Mutating a nanobody against a rhodanese domain-containing protein

A helical isoleucine with lysines for neighbours marks the binding site on this target, a rhodanese domain-containing protein from Campylobacterota. The starting binder, a 116-residue nanobody, gathers several hydrophobic side chains around it.

Target sequence: MKIIAFILMLAVVASAGKYDKVKITPDMPYIYVYHKGKAVKVHRIQNTKHKLSGEYAKIYRPGKDIQPIKTHKDIQTIGEVEVLQFMSKKGNKKKGLLVDLRPKKVYKKESIPSAVNIPYETKDNKVKIKKILKILGAKRKSDGSLDTSRALDIAFYCDGLWSEKSPEFIKTFLDLGYPAEKILYYRGGMQMWKILGFTTVTNK

Starting nanobody: EVKLVESGGGLVQPGGSLRLSCAASGSDFILMIMGWYRQTPGKQRDLVADIIVLGGANYGDSVKGRFTISRDNTKNTVYLQMNSLKPEDTAVYYCYGDNPDDKKYWGQGTQVTVSS

The two are predicted to dock like this:
């Protein structure tokens, strides 16, 4: 009796994510990513009565326009399925990085798993932005050219469709010589992530 | 403020191995470039290896193929595995960290001695 109950309880825990009723897609019900070295399951909220609240429940943004799907001719815009594939394929193999451009305070409260924070205003600090390029594997050589042999694939996101911050940050990276083919624009951002009920993490 | 603490140095015979560790305390470890320099008396510090946010590594020419740098972001620690050690590897090894705020941090150093 107790041994059988123990085995059933362990089997239920081990398979809980496999049997999610609310799936990302039929063929991809969830993924695992690494956030600060720890495995995090990314899936949809299973409570179907869950409701959005706070900033990301607001549809309208005074004075803000919806950003174009194609922001720069050489930059791929990705949606939620593609960013999940990026995270699981490139991110987990340490070949790509998801970058949150929101303010540090907002990132600390809640972010997409595996994302690191590079606040948008960093683009205006020439010393910091050069250091960020180096951290991402693109080092300025003595002749002024950019060594991209270690450059990561990067997916940028911000608050959502109305945020100009990712397109502007991408333009700064392009102007500094970062390879366009290594940059992805996750246009839906935090708002669409939350609308779809995907897992988030705290970064305290 | 970031504090770096090295460990794992010591005396080893030629051809031997050592593993250095550097534990970082403070904020922002994941966006730091972490690495190791070494210094012999009367000489400048030389780059041994560095490692960026997702593990992309760079090595000094004299250590390529013998040394491996790695990082554990859950423990805020960087490691240097040193194999096939030579007497020329004898030095004080310093952990360093370099962050987006253009501030470099140095450990106190750990002695590695390779002799018969």
């Amino acid at each position: 009796m107790k041994i059988i109950a123990f085995i059933l309880m362990l089997a239920v825990v081990a398979s809980a994510g496999k049997y999610d009723k609310v799936k990302i897609t039929p063929d991809m019900p969830y993924i695992y990513v690494y956030h600060k070295g720890k495995a995090v399951k990314v899936h949809r909220i299973q409570n179907t009565k869950h409701k959005l609240s706070g900033e990301y429940a607001k549809i309208y943004r005074p004075g803000k326009d919806i950003q174009p799907i194609k922001t720069h001719k050489d930059i791929q815009t990705i949606g939620e399925v593609e960013v999940l594939q990026f995270m699981s394929k490139k991110g987990n193999k340490k070949k790509g990085l998801l970058v949150d451009l929101r303010p540090k305070k907002v990132y600390k409260k809640e972010s997409i798993p595996s994302a690191v924070n590079i606040p948008y205003e960093t683009k205006d600090n020439k010393v910091k932005i050069k250091k960020i390029l180096k951290i991402l594997g693109a080092k300025r050589k003595s002749d002024g050219s950019l060594d991209t042999s270690r450059a990561l694939d990067i997916a940028f996101y911000c608050d959502g469709l109305w945020s100009e911050k990712s397109p502007e940050f991408i333009k700064t990276f392009l102007d500094l010589g970062y390879p366009a083919e290594k940059i992805l624009y996750y246009r839906g951002g935090m708002q669409m992530w939350k609308i779809l009920g995907f897992t988030t993490v705290t970064n305290k | 403020e970031v504090k770096l603490v090295e460990s794992g140095g010591g005396l080893v015979q030629p051809g031997g191995s050592l593993r250095l560790s550097c534990a970082a305390s403070g904020s922002d470890f994941i966006l730091m470039i972490m690495g190791w320099y070494r210094q012999t008396p009367g000489k400048q510090r030389d780059l041994v290896a560095d490692i960026i946010v997702l593990g992309g590594a760079n090595y000094g020419d004299s250590v390529k193929g013998r040394f491996t740098i790695s990082r554990d972001n859950t423990k805020n620690t960087v490691y240097l595995q040193m194999n096939s050690l030579k007497p020329e590897d004898t030095a004080v090894y310093y952990c360093y960290g370099d962050n987006p705020d253009d501030k470099k941090y140095w450990g106190q150093g750990t002695q590695v001695t390779v002799s018969s």

Residues are numbered sequentially along each chain, not by an antibody scheme. All structures and binding effects described here come from computer prediction, and none from a laboratory experiment.

The isoleucine is the target's Ile135, met by the binder's Ile33, Ile52, Val53 and Pro100. Of the three binding loops, CDR1 also covers the target's Val116, CDR2 reaches its Leu97 and Leu152, and CDR3 pairs aspartates with its Lys128 and Lys131. Each mutant is made from the best design so far and compared with it.

The first mutation, p.Leu31Glu, is predicted to render the binder far less potent at binding the target. Leu31 in CDR1 rests on the target's Val116, whereas the mutant finds no reliable pose. Burying a carboxylate against a hydrophobic surface probably costs too much lost hydration.

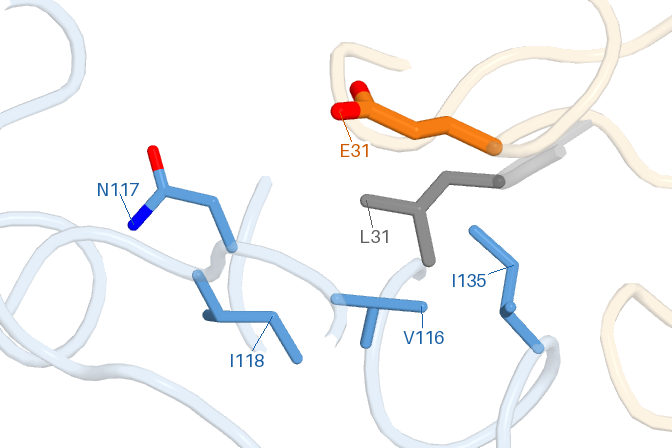
p.Leu31Glu is laid onto the earlier pose near the target's Val116 and Ile118, with the old side chain gray, the new one orange and target residues blue. The close-ups each come from a single predicted structure, whose polar contacts are dashed; the discussion ignores those that don't recur across predictions.

If the binder undergoes p.Ile33Pro, its complex is expected to form much less readily. Ile33, at the end of CDR1, lies against the target's Lys134 and Ile135, and with proline the binder cannot be placed with confidence. Proline has less reach and lacks a backbone NH, so both packing and local shape may suffer.

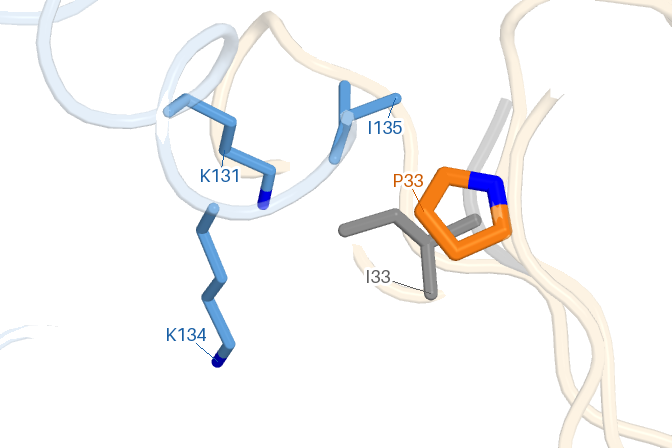
p.Ile33Pro is shown with the target's Lys131, Lys134 and Ile135.

With p.Leu54Met and p.Asn99Leu together, binding drops sharply, per the model. Leu54 in CDR2 contacts the target's Lys94, Gly96, Leu97 and Leu152, while Asn99 in CDR3 makes a backbone hydrogen bond to its Lys131. No dependable pose remains, and the loss cannot be assigned to either mutation.

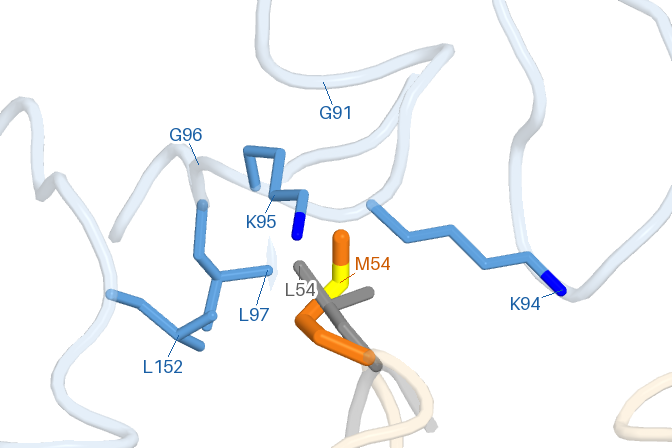
p.Leu54Met is laid onto the earlier pose beside the target's Lys94, Leu97 and Leu152.

Checked in silico, p.Asn99Asp looks like an upgrade. In this model Asp99 only grazes the target's Lys131 where Asn99 had a hydrogen bond, but the binder's Asp102 now packs against that lysine. Direct contacts explain little, though extra negative charge plausibly suits a lysine-rich helix. This mutant becomes the best design so far.

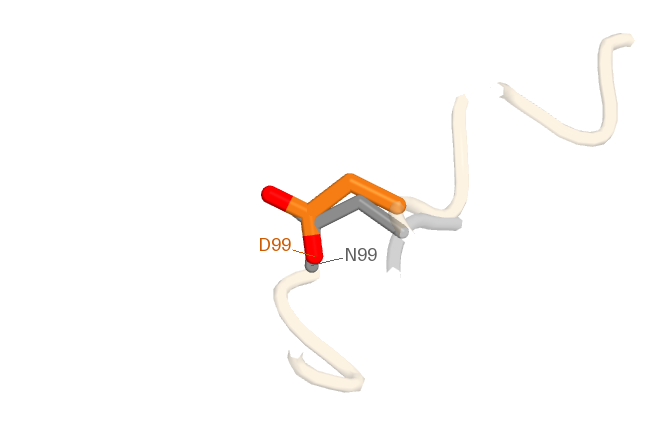
p.Asn99Asp is shown with no target residue close enough to be drawn.

Combining p.Gly56Leu and p.Lys104Arg renders the binder neither more nor less potent in the prediction. Leu56 in CDR2 leans on the target's Arg150, where glycine had no steady contact in this background. Lys104 in CDR3 sits near the target's like-charged Lys131, while Arg104 makes no lasting contact. These apparent advantages bring no net gain, and neither mutation is kept.

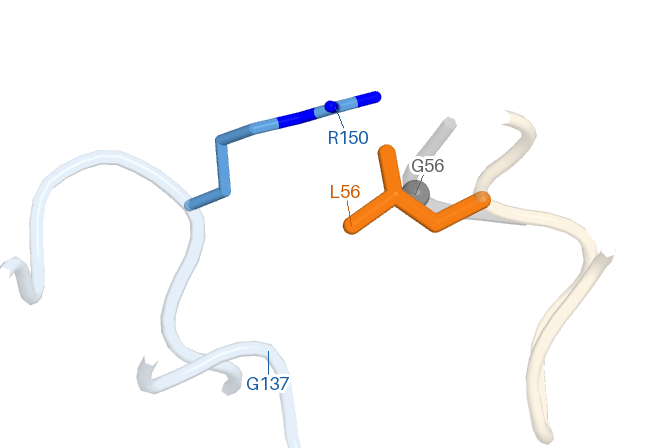
p.Gly56Leu is shown with the target's Gly137 and Arg150.

If the binder undergoes p.Ile30Leu and p.Leu54Ser, the modelled complex forms more readily. Residue 30 in CDR1 moves from the target's Lys36 to its Lys94, Leu97 and Val116. Ser54 gives up the leucine's contacts with the target's Lys94 and Leu97, keeps Leu152, and hydrogen-bonds to the backbone of Arg150. The binder's Leu31 also gains the target's Ile118. The smaller serine may let CDR1 settle onto the hydrophobic patch, although neither mutation is tested alone. Both are carried forward.

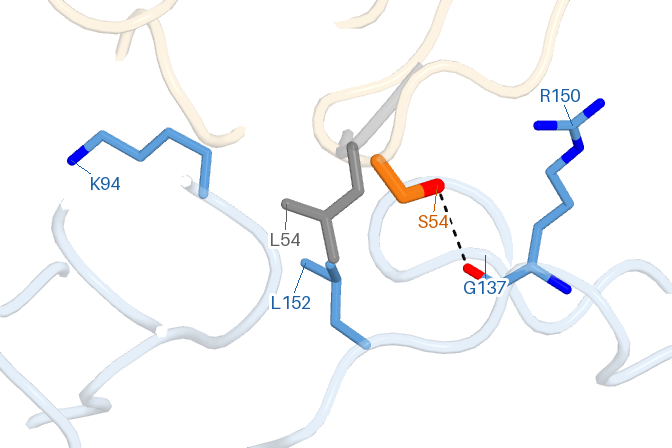
p.Leu54Ser is shown with the old binder laid onto the new pose, near the target's Lys94, Arg150 and Leu152.

When p.Ile33Leu and p.Lys104Ala are tried, predicted binding falls steeply. Leu33 keeps the target's Lys134 but loses Ile135, and Ala104 removes a positive charge near its Lys131 without making steady contact. The hydrogen bonds from the binder's Ser54 and from the Asp99 backbone, which reaches Lys131 in the best design so far, also disappear. Isoleucine's shape may matter at 33, but this pair does not isolate it.

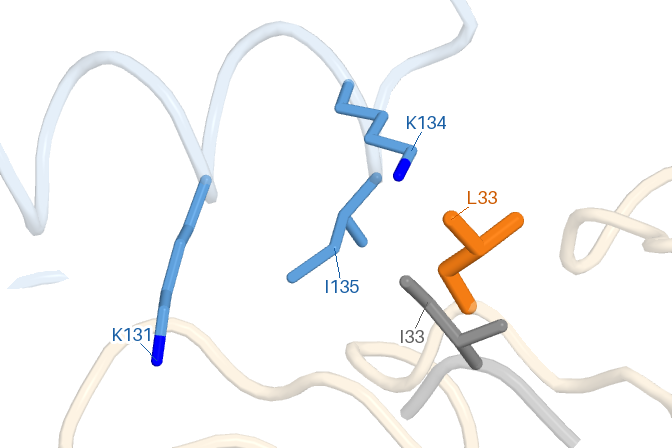
p.Ile33Leu is shown beside the target's Lys131, Lys134 and Ile135.

In silico, p.Leu31Gln with p.Gly56Met looks like a major downgrade. Leu31 covers the target's Val116 and Ile118, and Gly56 merely brushes its Arg150. The mutant has no trustworthy pose. Since a large residue at 56 was tolerated in an earlier pair, suspicion falls on the polar glutamine facing a hydrophobic patch.

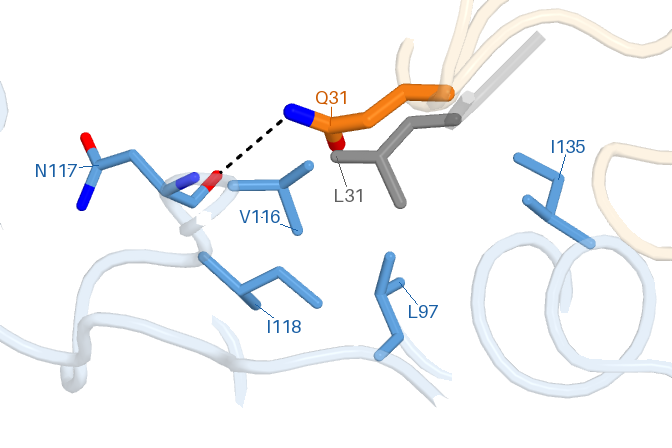
p.Leu31Gln is shown with the target's Leu97, Val116, Ile118 and Ile135.

Together, p.Leu31Val and p.Gly55Trp are predicted to render the binder less potent. Val31 retains the target's Val116 and trades Ile118 for Leu97 and Ile135. Trp55 in CDR2 spreads over the target's Gly137, Lys139, Asp147 and Arg150, where glycine hardly touched. Meanwhile the binder's Leu30 loses the target's Leu97 and Val116, and its Ile52 loses Ile135. New contacts at the rim apparently fail to repay disturbed central packing.

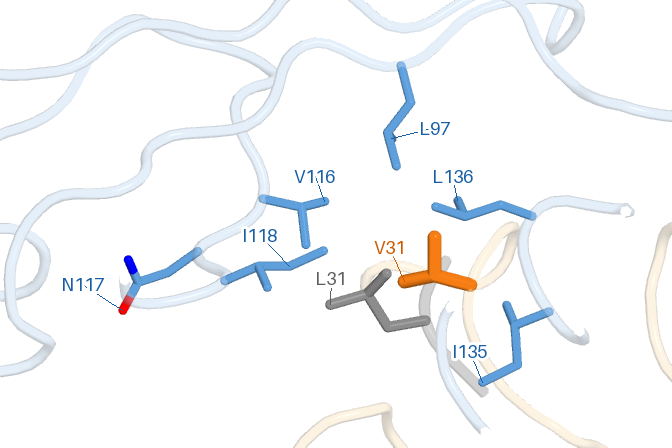
p.Leu31Val is shown among the target's Leu97, Val116, Ile118 and Ile135.

If the binder undergoes p.Asp99Arg and p.Pro100Gln, the complex is expected to form far less readily. Arg99 loses the backbone hydrogen bond to the target's Lys131 and brings positive charge toward it. Pro100 fits against the target's Lys128, Ile132 and Ile135, whereas Gln100 keeps only Ile132 and bonds to the backbone of Asn117. Charge repulsion and poorer packing could both contribute.

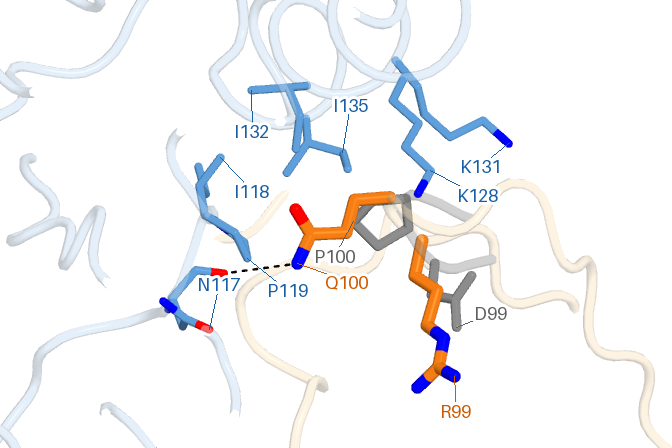
p.Asp99Arg and p.Pro100Gln are shown with the target's Asn117, Lys131, Ile132 and Ile135.

With p.Leu31Val and p.Pro100Asp, binding drops heavily, per the model. Both original residues cover target isoleucines, Ile118 for Leu31 and Ile132 and Ile135 for Pro100, and no credible pose survives their replacement. Acidic residues occupy the neighbouring CDR3 positions, but an aspartate at 100 would probably face hydrocarbon and be poorly hydrated.

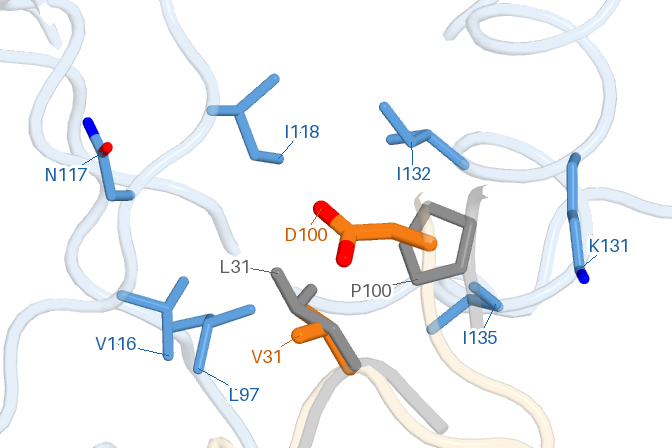
p.Leu31Val and p.Pro100Asp are shown with the target's Val116, Ile118, Ile132 and Ile135.

Checked computationally, p.Leu31Ile with p.Pro100Val looks like a downgrade. Ile31 holds the target's Val116 but exchanges Ile118 for Ile135, and Val100 retains only its Ile132. The binder's Ser54 and Asp99 lose their hydrogen bonds. Both replacements are hydrophobic, which suggests that shape matters too at one or both positions.

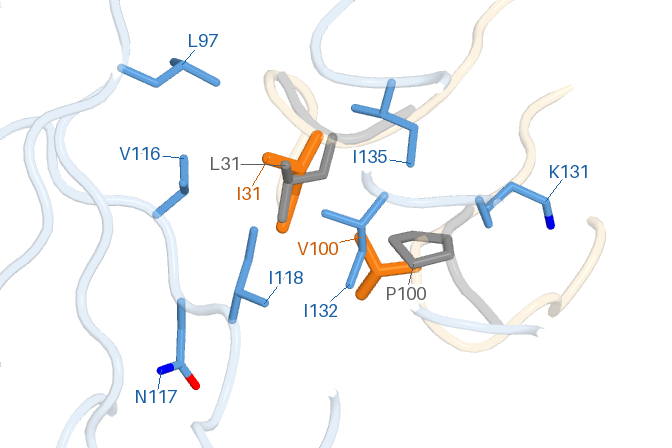
p.Leu31Ile and p.Pro100Val are shown with the target's Val116, Ile118, Ile132 and Ile135.

The pair p.Asn58Tyr and p.Pro100Gly renders the binder much less potent in the prediction. Residue 58 in CDR2 only skims the target's Lys139, and tyrosine adds just a glancing touch on Arg150. Gly100 has no side chain to replace proline's packing on the target's helix, and the Ser54 and Asp99 hydrogen bonds of the binder go again. Losing the ring, with its bulk and rigidity, is the likelier cause.

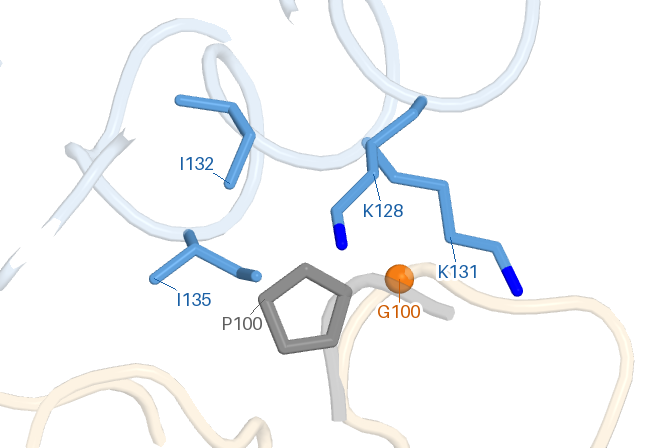
p.Pro100Gly is shown with the target's Lys128, Lys131, Ile132 and Ile135.

If the binder undergoes p.Ile52Leu and p.Ala57Thr, both in CDR2, its complex is predicted to form more readily. Leu52 adds the target's Lys134 to the existing Ile135 contact, while residue 57 has no steady contact before or after. The binder's Ser54 switches its hydrogen bonding from the backbone of the target's Arg150 to that of Ile135 and Gly137, and Pro100 lets go of Ile135. CDR2 seems to seat better at the helix end, though either mutation could be responsible. This is now the best design so far.

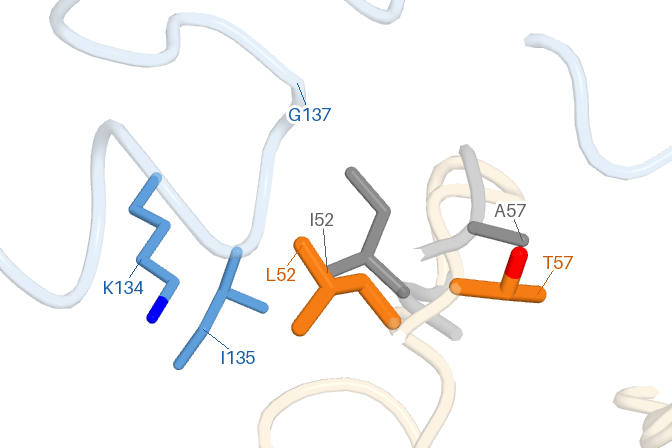
p.Ile52Leu and p.Ala57Thr are shown with the target's Lys134, Ile135 and Gly137.

When p.Leu31Phe is tried, binding falls sharply, per the model. Phe31 keeps the target's Val116 and Ile118 and adds Ile135 and Leu136, yet the binder's Ser54 loses its bonds to the target backbone. The ring may wedge the surfaces apart, so a residue can touch more and still fit worse.

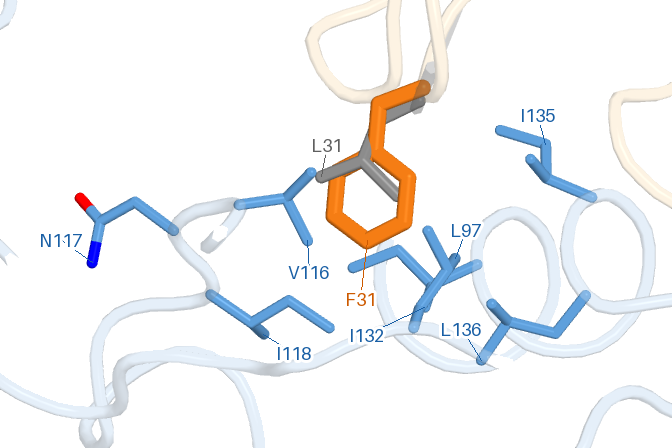
p.Leu31Phe is shown among the target's Val116, Ile118, Ile135 and Leu136.

Checked in silico, p.Ser54Met looks like a large downgrade. Serine bonds to the backbone of the target's Ile135 and Gly137 and nestles against Leu136 and Leu152. Methionine has no hydroxyl and instead contacts the target's Lys95 and Leu152, with a backbone bond to Arg150. The binder's Leu52 and Val53 both come off Ile135, suggesting that the longer side chain displaces CDR2.

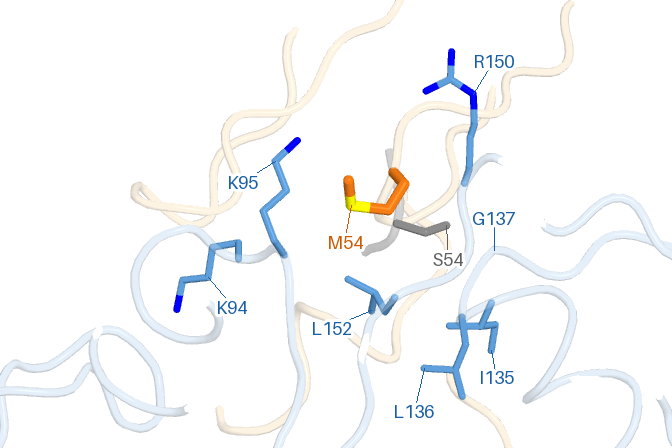
p.Ser54Met is shown with the target's Lys95, Ile135, Gly137, Arg150 and Leu152.

Together, p.Asp98Ala and p.Asp101Arg are predicted to render the binder far less potent. In CDR3, Asp98 forms a salt bridge with the target's Lys131, and Asp101 with its Lys128. The mutant has no convincing pose. Removing one charge and reversing the other presumably spoils the attraction to this helix, though their separate shares are unknown.

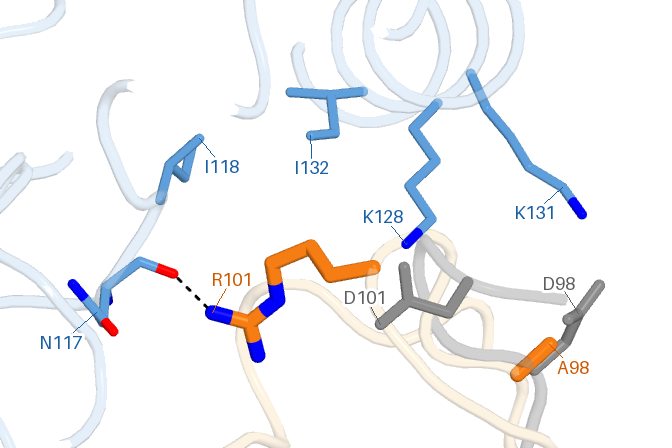
p.Asp98Ala and p.Asp101Arg are shown with the target's Lys128, Lys131 and Ile132.

If the binder undergoes p.Ser54Gln, the modelled complex forms less readily. Gln54 keeps the target's Leu152 but hydrogen-bonds to the backbone of Arg150 instead of Ile135 and Gly137. The binder's Leu52 loses the target's Lys134 and Ile135. Polarity alone seems insufficient here, and serine's small size probably matters as well.

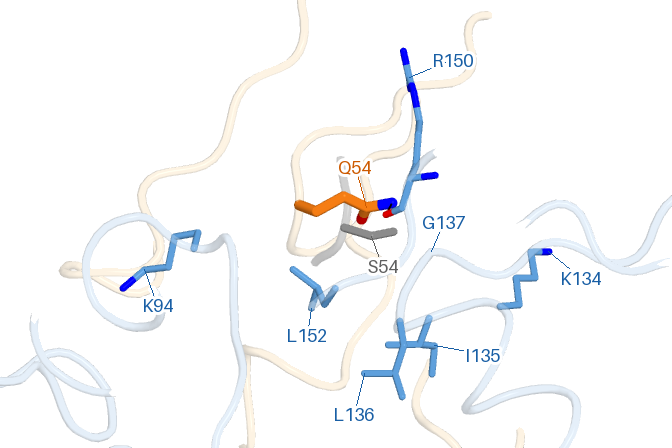
p.Ser54Gln is shown with the target's Lys134, Ile135, Gly137, Arg150 and Leu152.

The best design overall carries p.Ile30Leu, p.Ile52Leu, p.Leu54Ser, p.Ala57Thr and p.Asn99Asp. It is predicted to bind far better than the starting nanobody, and its interface is modelled with confidence.

Final nanobody: EVKLVESGGGLVQPGGSLRLSCAASGSDFLLMIMGWYRQTPGKQRDLVADILVSGGTNYGDSVKGRFTISRDNTKNTVYLQMNSLKPEDTAVYYCYGDDPDDKKYWGQGTQVTVSS

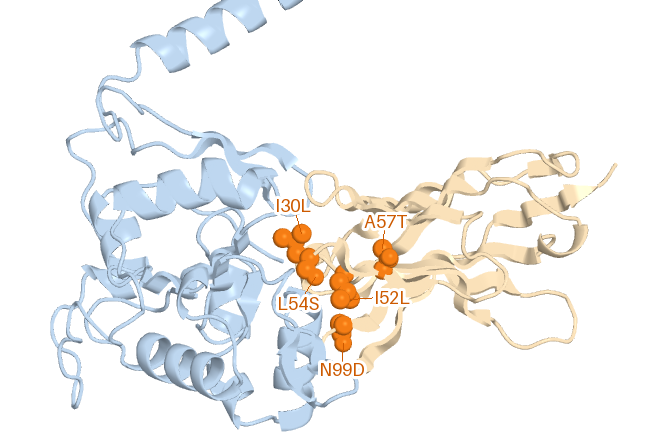
The final complex is shown with the target pale blue, the binder pale orange and the side chains that differ from the start as orange spheres.

For this target, the predictions favor closely fitted aliphatic side chains at the centre of the interface. The binder's Leu30 and Leu31 cover the target's Leu97, Val116 and Ile118, while its Ile33, Leu52 and Val53 surround Ile135. Leucine is preferred at 31, where every mutant with a charged, polar, beta-branched or aromatic replacement fares worse, albeit often with a second mutation. Position 54 favors a small hydrogen-bonding serine that can reach the target backbone at Ile135 and Gly137.

In CDR3, the predictions favor aspartates at 98, 99, 101 and 102 near the target's Lys128 and Lys131, with Pro100 against its Ile132, although that proline is only ever replaced alongside another mutation. They argue against arginine in this acidic stretch, long side chains at 54 and proline at 33. Added bulk at positions 55, 56 and 58 shows no predicted benefit in the pairs tried, and extra contacts are best avoided when they come at the expense of the central fit.